# Changing a minibinder against uridine phosphorylase

The target is bacterial uridine phosphorylase.

Target sequence: MEHHILCKKNDIGKVVLLPGDPGRCKFIMDLMDESHLVSSNREFTTYTGKKDGVTVSCTSTGIGCPSASIAAEELINIGAKYLIRVGTCGSLQKDIGIGELIIVSGAVRGDGTSKEYVPIEYPAVASFEVVKALVEAAEAFNIKFHLGIVRTHDAFYIESPFAHGNYKERIKVWTDSNVLAVENESAAIFIVSSLRKVKAGALLVPAGNLITGIEASKEDVHTSIVNMIRVALKASKFLIKGR

Starting binder: MTPVARFSRAFKAYRAAHGPGNDLAYQLAFLREYIRRYPRAHANLVVATMLFHFGESPEAERAIRRELERLQR

Predicted complex (target, then binder):
């Protein structure tokens, strides 16, 4: 029995979807043909479900790399083979619209947690097998997506007037460097997975665009999440059963 | 109850009442009943959830969008 997620071997499928919010676990599992709650403890809520014969689990990570690394480590201990973050983000490029997907190839390590695992020179990258499956799934559904680098950071409110330095200059570095979005968990999930030789990826939907100031309505976010999960489940089928 | 849970519950009830089905006529009949009950349902969410439950088909997606626009006019 793992210490935080309170799960054990045979409680989970090979593919685990990792939203931040426990409520999003339930949102995802309400879409399934069948599902059951495995355990819920603190921010860590785990369900196992099935859609069209494909078994997938979902574990919420909470917000931030400390809790996300706990979830990743414990899921790997009990036999997860693929960890796929399914989350929201803030877009950093004007041309990334509401309802469009971001498939993450790598994450700028703006978090503290991953620095305690390995030196900063070690790249936080998604597994090619997972990226390929996500791209193929999005293409199969004709869902518009952007493939590229995101930035993982700890401080959600990077625009705070009390934050150290100039936030416009900090964001401009990433916007000018073609970073697609900011979010809070991918770098830790990628680093833990790389070190443990488990496959990882991330699929994100914009909740807003930090450059234009446009924010998605609640309904638009829900729609984007349904489409994201369609892609994630198709990719999971590819990873579990092959093409 | 979330909109997704509401849709999924309605879909399961529809299958219980009318038997299983997945062809376009079945999908559109369900859509009409759903929108009659929830006339202000968010259109893009309905489409995404329809495609989730009934599977992918470009022809079905186009037909669902056209009928939904008609129903919510």
């Amino acid at each position: 029995m793992e210490h935080h997620i309170l799960c054990k071997k045979n409680d989970i499928g090979k593919v685990v979807l990792l939203p931040g919010d426990p409520g999003r676990c339930k949102f995802i599992m309400d879409l399934m043909d069948e599902s059951h709650l495995v355990s819920s403890n603190r921010e860590f809520t785990t369900y196992t479900g099935k859609k069209d014969g494909v078994t997938v689990s979902c574990t919420s990570t909470g917000i931030g790399c400390p809790s996300a690394s706990i979830a990743a480590e414990e899921l790997i201990n009990i036999g997860a083979k693929y960890l796929i973050r399914v989350g929201t983000c803030g877009s950093l490029q004007k041309d990334i619209g509401i309802g469009e997907l971001i498939i993450v190839s790598g994450a700028v390590r703006g978090d503290g947690t991953s620095k305690e695992y390995v030196p900063i020179e070690y790249p936080a990258v998604a597994s090619f097998e997972v990226v390929k499956a996500l791209v193929e799934a999005a293409e199969a559904f004709n869902i518009k997506f952007h493939l590229g680098i995101v930035r993982t950071h700890d401080a959600f409110y990077i625009e705070s007037p009390f934050a150290h330095g100039n936030y416009k200059e900090r964001i401009k570095v990433w916007t000018d460097s073609n970073v697609l979005a900011v979010e809070n968990e991918s770098a830790a999930i990628f680093i833990v997975s790389s070190l443990r030789k488990v496959k990882a990826g991330a699929l994100l939907v914009p909740a807003g665009n930090l450059i234009t100031g446009i924010e998605a309505s609640k309904e638009d976010v829900h729609t984007s999440i349904v489409n994201m999960i369609r892609v994630a489940l198709k990719a999971s089928k590819f990873l579990i059963k092959g093409r | 109850m979330t909109p997704v849970a509401r849709f999924s519950r309605a879909f399961k009830a529809y299958r219980a009442a009318h038997g299983p089905g997945n062809d376009l006529a079945y999908q559109l009949a369900f859509l009409r009943e759903y929108i009659r009950r929830y006339p202000r349902a968010h259109a893009n969410l309905v489409v995404a959830t329809m495609l989730f439950h009934f599977g992918e088909s470009p022809e079905a997606e186009r037909a669902i969008r056209r009928e939904l626009e008609r129903l919510q006019r």

Every structure and binding outcome here comes from prediction, not measurement.

## Threonine 49 to leucine

Does changing the binder's threonine 49 to leucine push predicted affinity up or down? Down. In helix 3, Thr49 grazes the target's Leu31 and Val226. Leucine settles against Val226, but the binder's Ala5 loses contact with target Asp30, which may outweigh the gain.

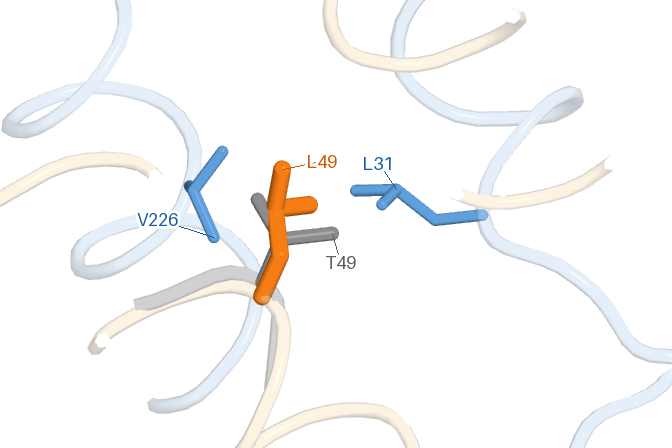
Threonine 49 (gray) to leucine (orange), with target Leu31 and Val226 in blue. Only one of the repeated predictions is pictured each time, with dashes for its possible hydrogen bonds; only those that persist from model to model count as bonds in the text.

## Serine 8 to lysine

What is the verdict on serine 8 to lysine? Beneficial, by prediction. Ser8, in helix 1, hydrogen-bonds to the backbone of target Asp30. Lysine keeps that bond, adds another to the target's Met32 backbone and rests against Asp30, probably thanks to its longer reach. Binder Thr2 also gains a hydrogen bond to Asp30. This design becomes the current lead.

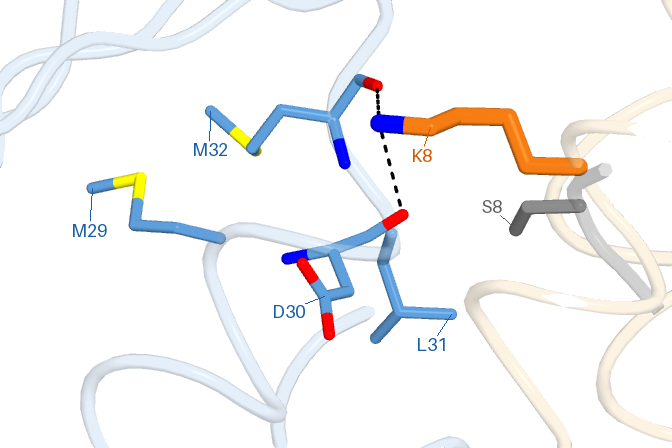
Serine 8 to lysine, with target Asp30 and Met32.

## Proline 3 to isoleucine

Would proline 3 to isoleucine hurt binding? No, it is predicted to help. Pro3, in helix 1, only brushes target His222, and isoleucine brushes both His222 and Phe27. Such faint contacts do not explain the gain. Ile3 joins the current lead.

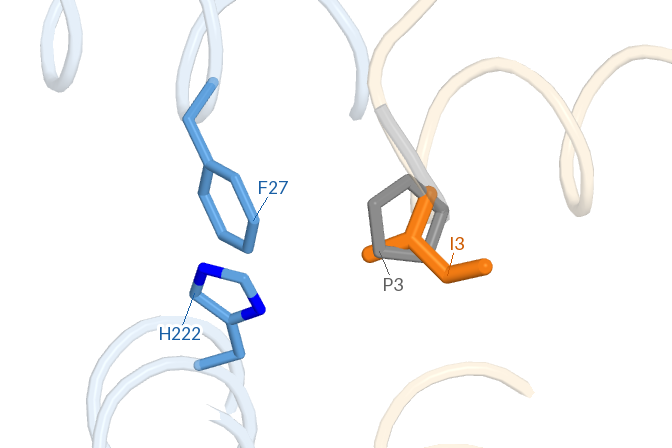
Proline 3 to isoleucine, with target Phe27 and His222.

## Alanine 5 to leucine

Which way does alanine 5 to leucine shift affinity? Neither; predicted affinity is about the same. Both side chains lie against target Asp30 from helix 1, so the extra bulk seems to add little. Ala5 stays.

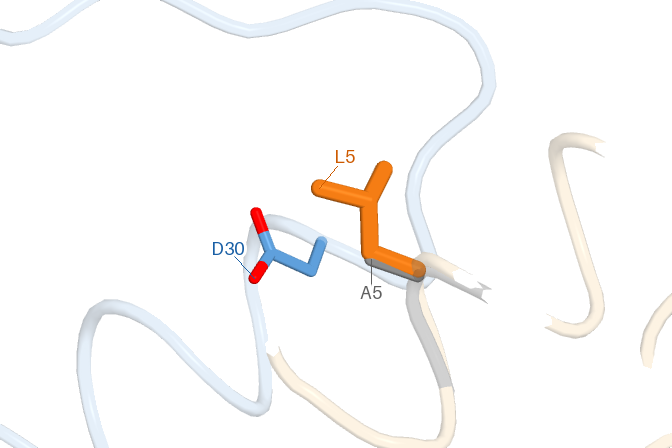
Alanine 5 to leucine, with target Asp30.

## Leucine 51 to valine

Does the leucine 51 to valine variant hold the target more tightly? Seemingly not; its predicted grip loosens greatly. Leu51, in helix 3, leans on target Arg230, whereas the variant cannot be placed reliably. Valine may be too short to make that contact.

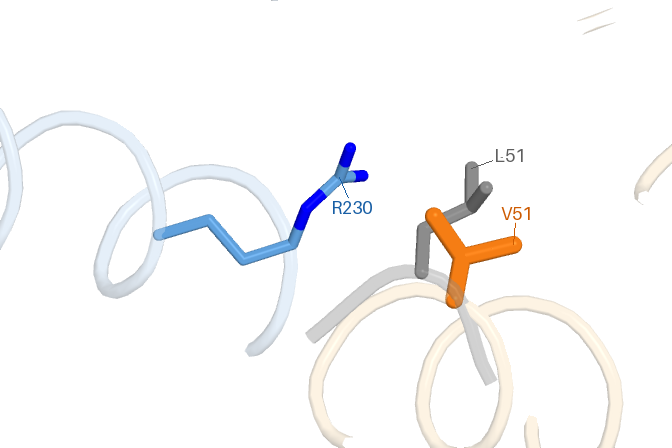
Leucine 51 to valine, with target Arg230.

## Asparagine 44 to tryptophan

In your view, does asparagine 44 to tryptophan move affinity up or down? Far down, the prediction says. Asn44, in helix 3, only skims target Thr223, and with tryptophan the binding arrangement becomes uncertain. There may be no room for so large a ring.

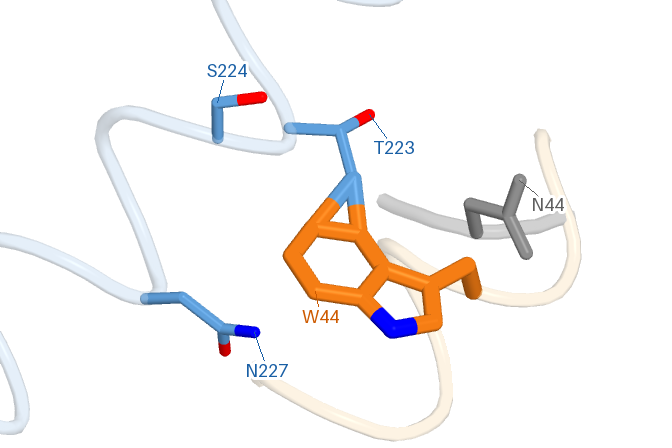
Asparagine 44 to tryptophan, with target Thr223, Ser224 and Asn227.

## Leucine 45 to methionine

Your verdict on leucine 45 to methionine? Highly detrimental to predicted binding. Leu45, in helix 3, presses against target His222 while its backbone hydrogen-bonds to Thr223. Methionine yields no dependable complex, perhaps because its flexible, unbranched chain fits less snugly.

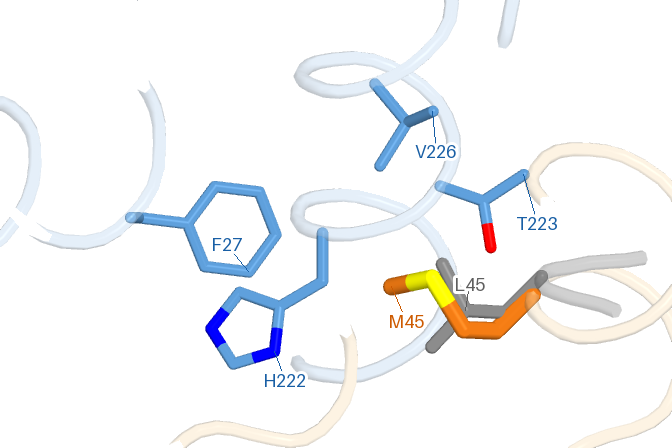
Leucine 45 to methionine, with target His222 and Thr223.

## Glutamate 56 to valine

Does binding suffer with glutamate 56 to valine? No, this step is predicted to be essentially neutral. In the current lead, loop residue Glu56 lies against target Phe141 and forms a salt bridge with Arg230. Valine retains just a glancing contact with Arg230, while binder Phe52 gains packing against target Val226 and Ile229, possibly compensating. Glu56 stays.

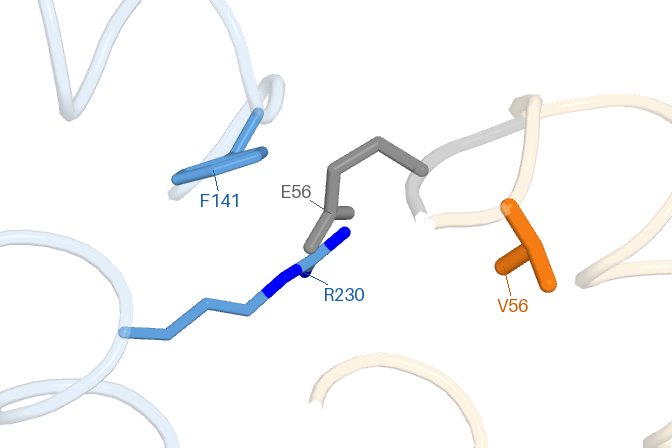
Glutamate 56 to valine, with target Phe141 and Arg230.

## Lysine 8 to glutamate

In which direction does lysine 8 to glutamate shift affinity? Downward; predicted affinity drops steeply. Lys8 donates hydrogen bonds to the target backbone at Asp30 and Met32, whereas the variant has no trustworthy placement. Glutamate's side chain cannot donate those bonds, and Asp30 may repel its negative charge.

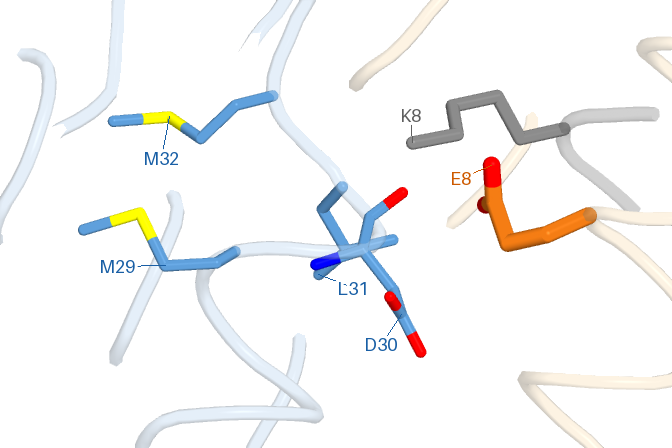
Lysine 8 to glutamate, with target Asp30 and Met32.

## Glutamate 56 to phenylalanine

Does glutamate 56 to phenylalanine tighten the binder's hold? Yes, as modelled. The loop gives up its salt bridge to target Arg230, but its packing spreads from Phe141 to include Ala140 and Asn142. Since valine brings no gain, the ring's broad surface probably matters more than hydrophobicity alone. Phe56 joins the current lead.

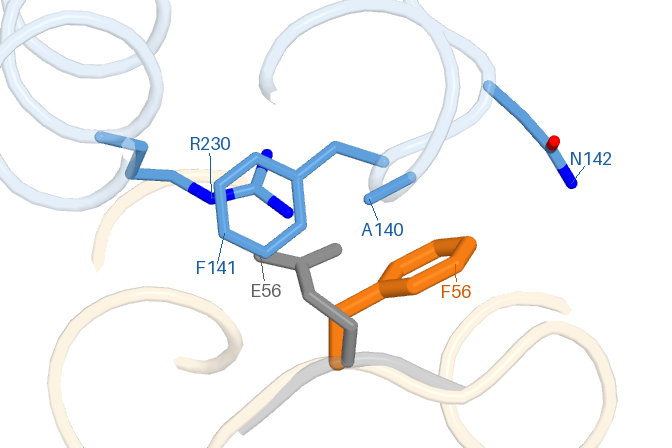
Glutamate 56 to phenylalanine, with target Ala140, Phe141, Asn142 and Arg230.

## Leucine 51 to glutamate

Would you say leucine 51 to glutamate sends predicted affinity up or down? Sharply down. Like leucine, glutamate lies along target Arg230, and it adds a salt bridge. Binder Phe52 gains contact with target Val226 but loses its backbone hydrogen bond to target Lys51. Binder Thr49 and Phe56 also lose their packing against target Val226 and Phe141, respectively. The charge pair apparently cannot repay these losses.

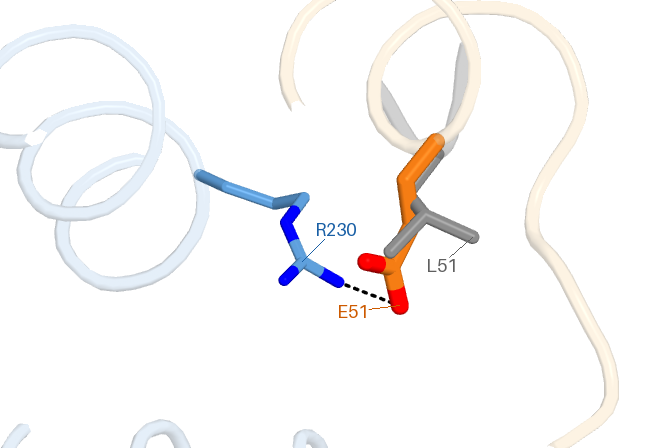
Leucine 51 to glutamate, with target Arg230.

## Phenylalanine 52 to valine

How would you judge phenylalanine 52 to valine? Severely detrimental, by prediction. From helix 3, Phe52 nestles among the target's Leu31, Lys51, Arg230 and Leu233, and its backbone hydrogen-bonds to that lysine. No convincing complex emerges with valine, which is probably too small to fill the space.

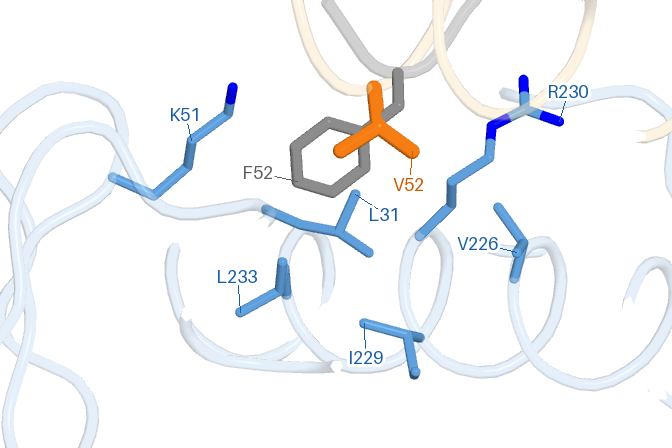
Phenylalanine 52 to valine, with target Leu31, Lys51, Arg230 and Leu233.

## Leucine 51 to phenylalanine

Would leucine 51 to phenylalanine hurt binding? Yes, predicted binding suffers badly. The ring keeps leucine's contact with target Arg230 and also reaches Phe141. Binder Phe52 picks up target Val226 and Ile229, while binder Thr49 loses Val226. These contacts do not readily explain so large a drop.

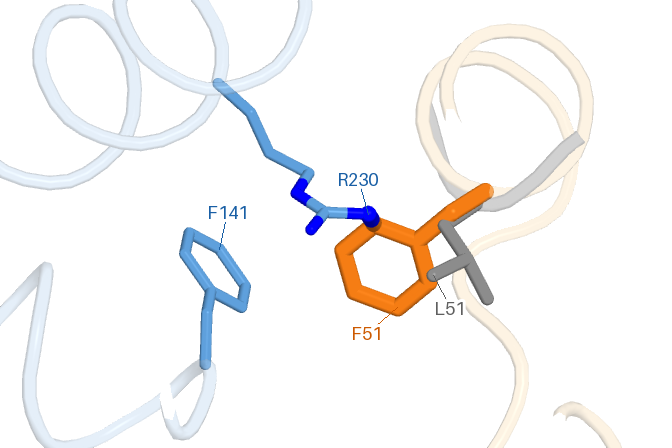
Leucine 51 to phenylalanine, with target Phe141 and Arg230.

## Valine 4 to leucine

Which way will valine 4 to leucine move affinity? Downward, by a large predicted margin. Val4, in helix 1, sits against target Phe27, Asp30 and Leu31. Leucine leaves the binder's position uncertain, suggesting that a longer side chain crowds this patch.

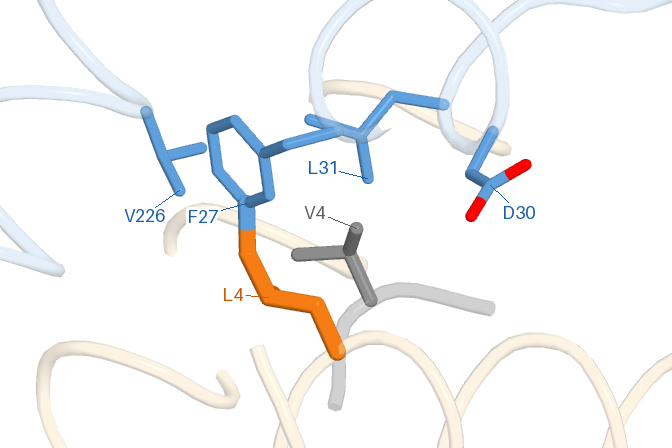
Valine 4 to leucine, with target Phe27, Asp30 and Leu31.

## Valine 4 to alanine

Does the valine 4 to alanine variant grip more tightly? Seemingly not; its computed hold is far weaker. Alanine meets the same target residues as valine, but binder Lys12 loses its hydrogen bond to the target's Asp33 backbone, and binder Thr49 its packing against target Val226. With leucine also faring poorly, valine's size seems to matter.

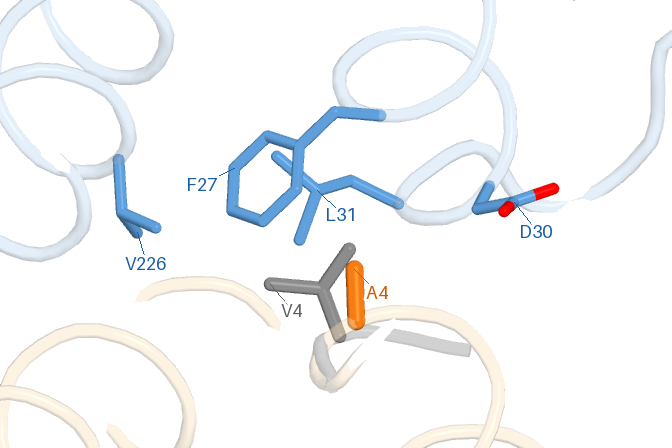
Valine 4 to alanine, with target Phe27, Asp30 and Leu31.

## Leucine 45 to isoleucine

Do you expect leucine 45 to isoleucine to push affinity up or down? Far down, in the prediction. Isoleucine preserves the contact with target His222 and the backbone hydrogen bond to Thr223, and adds packing against Thr223. The contacts leave the loss unexplained, though the methionine step also suggests that leucine's exact shape matters.

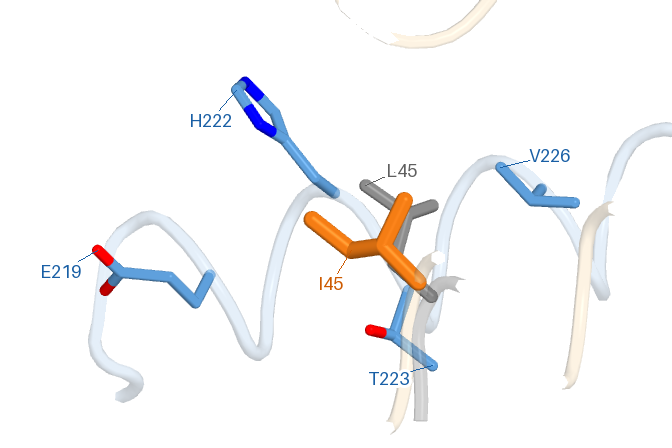
Leucine 45 to isoleucine, with target His222 and Thr223.

## What the target wants from a binder

The best design combines serine 8 to lysine, proline 3 to isoleucine and glutamate 56 to phenylalanine. It is predicted to bind far better than the start, with a confidently modelled interface.

Final binder: MTIVARFKRAFKAYRAAHGPGNDLAYQLAFLREYIRRYPRAHANLVVATMLFHFGFSPEAERAIRRELERLQR

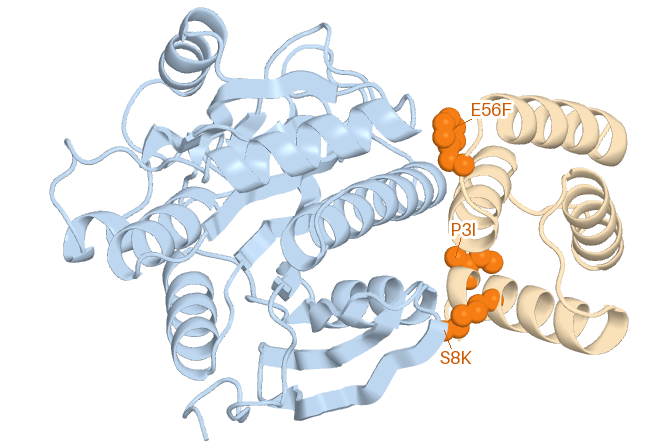
The final complex, with the target pale blue, the binder pale orange and the changed side chains as orange spheres.

In binder helix 1, the predictions favor valine at position 4, against target Phe27, Asp30 and Leu31, and a long hydrogen-bond donor, lysine, at position 8. Binder Thr2 and Lys12 add hydrogen bonds nearby. Isoleucine is preferred to proline at position 3, for unclear reasons.

In helix 3, they favor leucines at positions 45 and 51, against target His222 and Arg230 respectively, and an aromatic ring at 52, reaching target Leu31 and Leu233. Another ring at loop position 56 suits the target's Ala140 to Asn142.

The predictions argue against glutamate at binder positions 8 and 51, tryptophan at 44, leucine at 49 and shrinking Phe52. Even conservative swaps at 4, 45 and 51 are computed to be costly, and an added contact or salt bridge does not guarantee better predicted binding.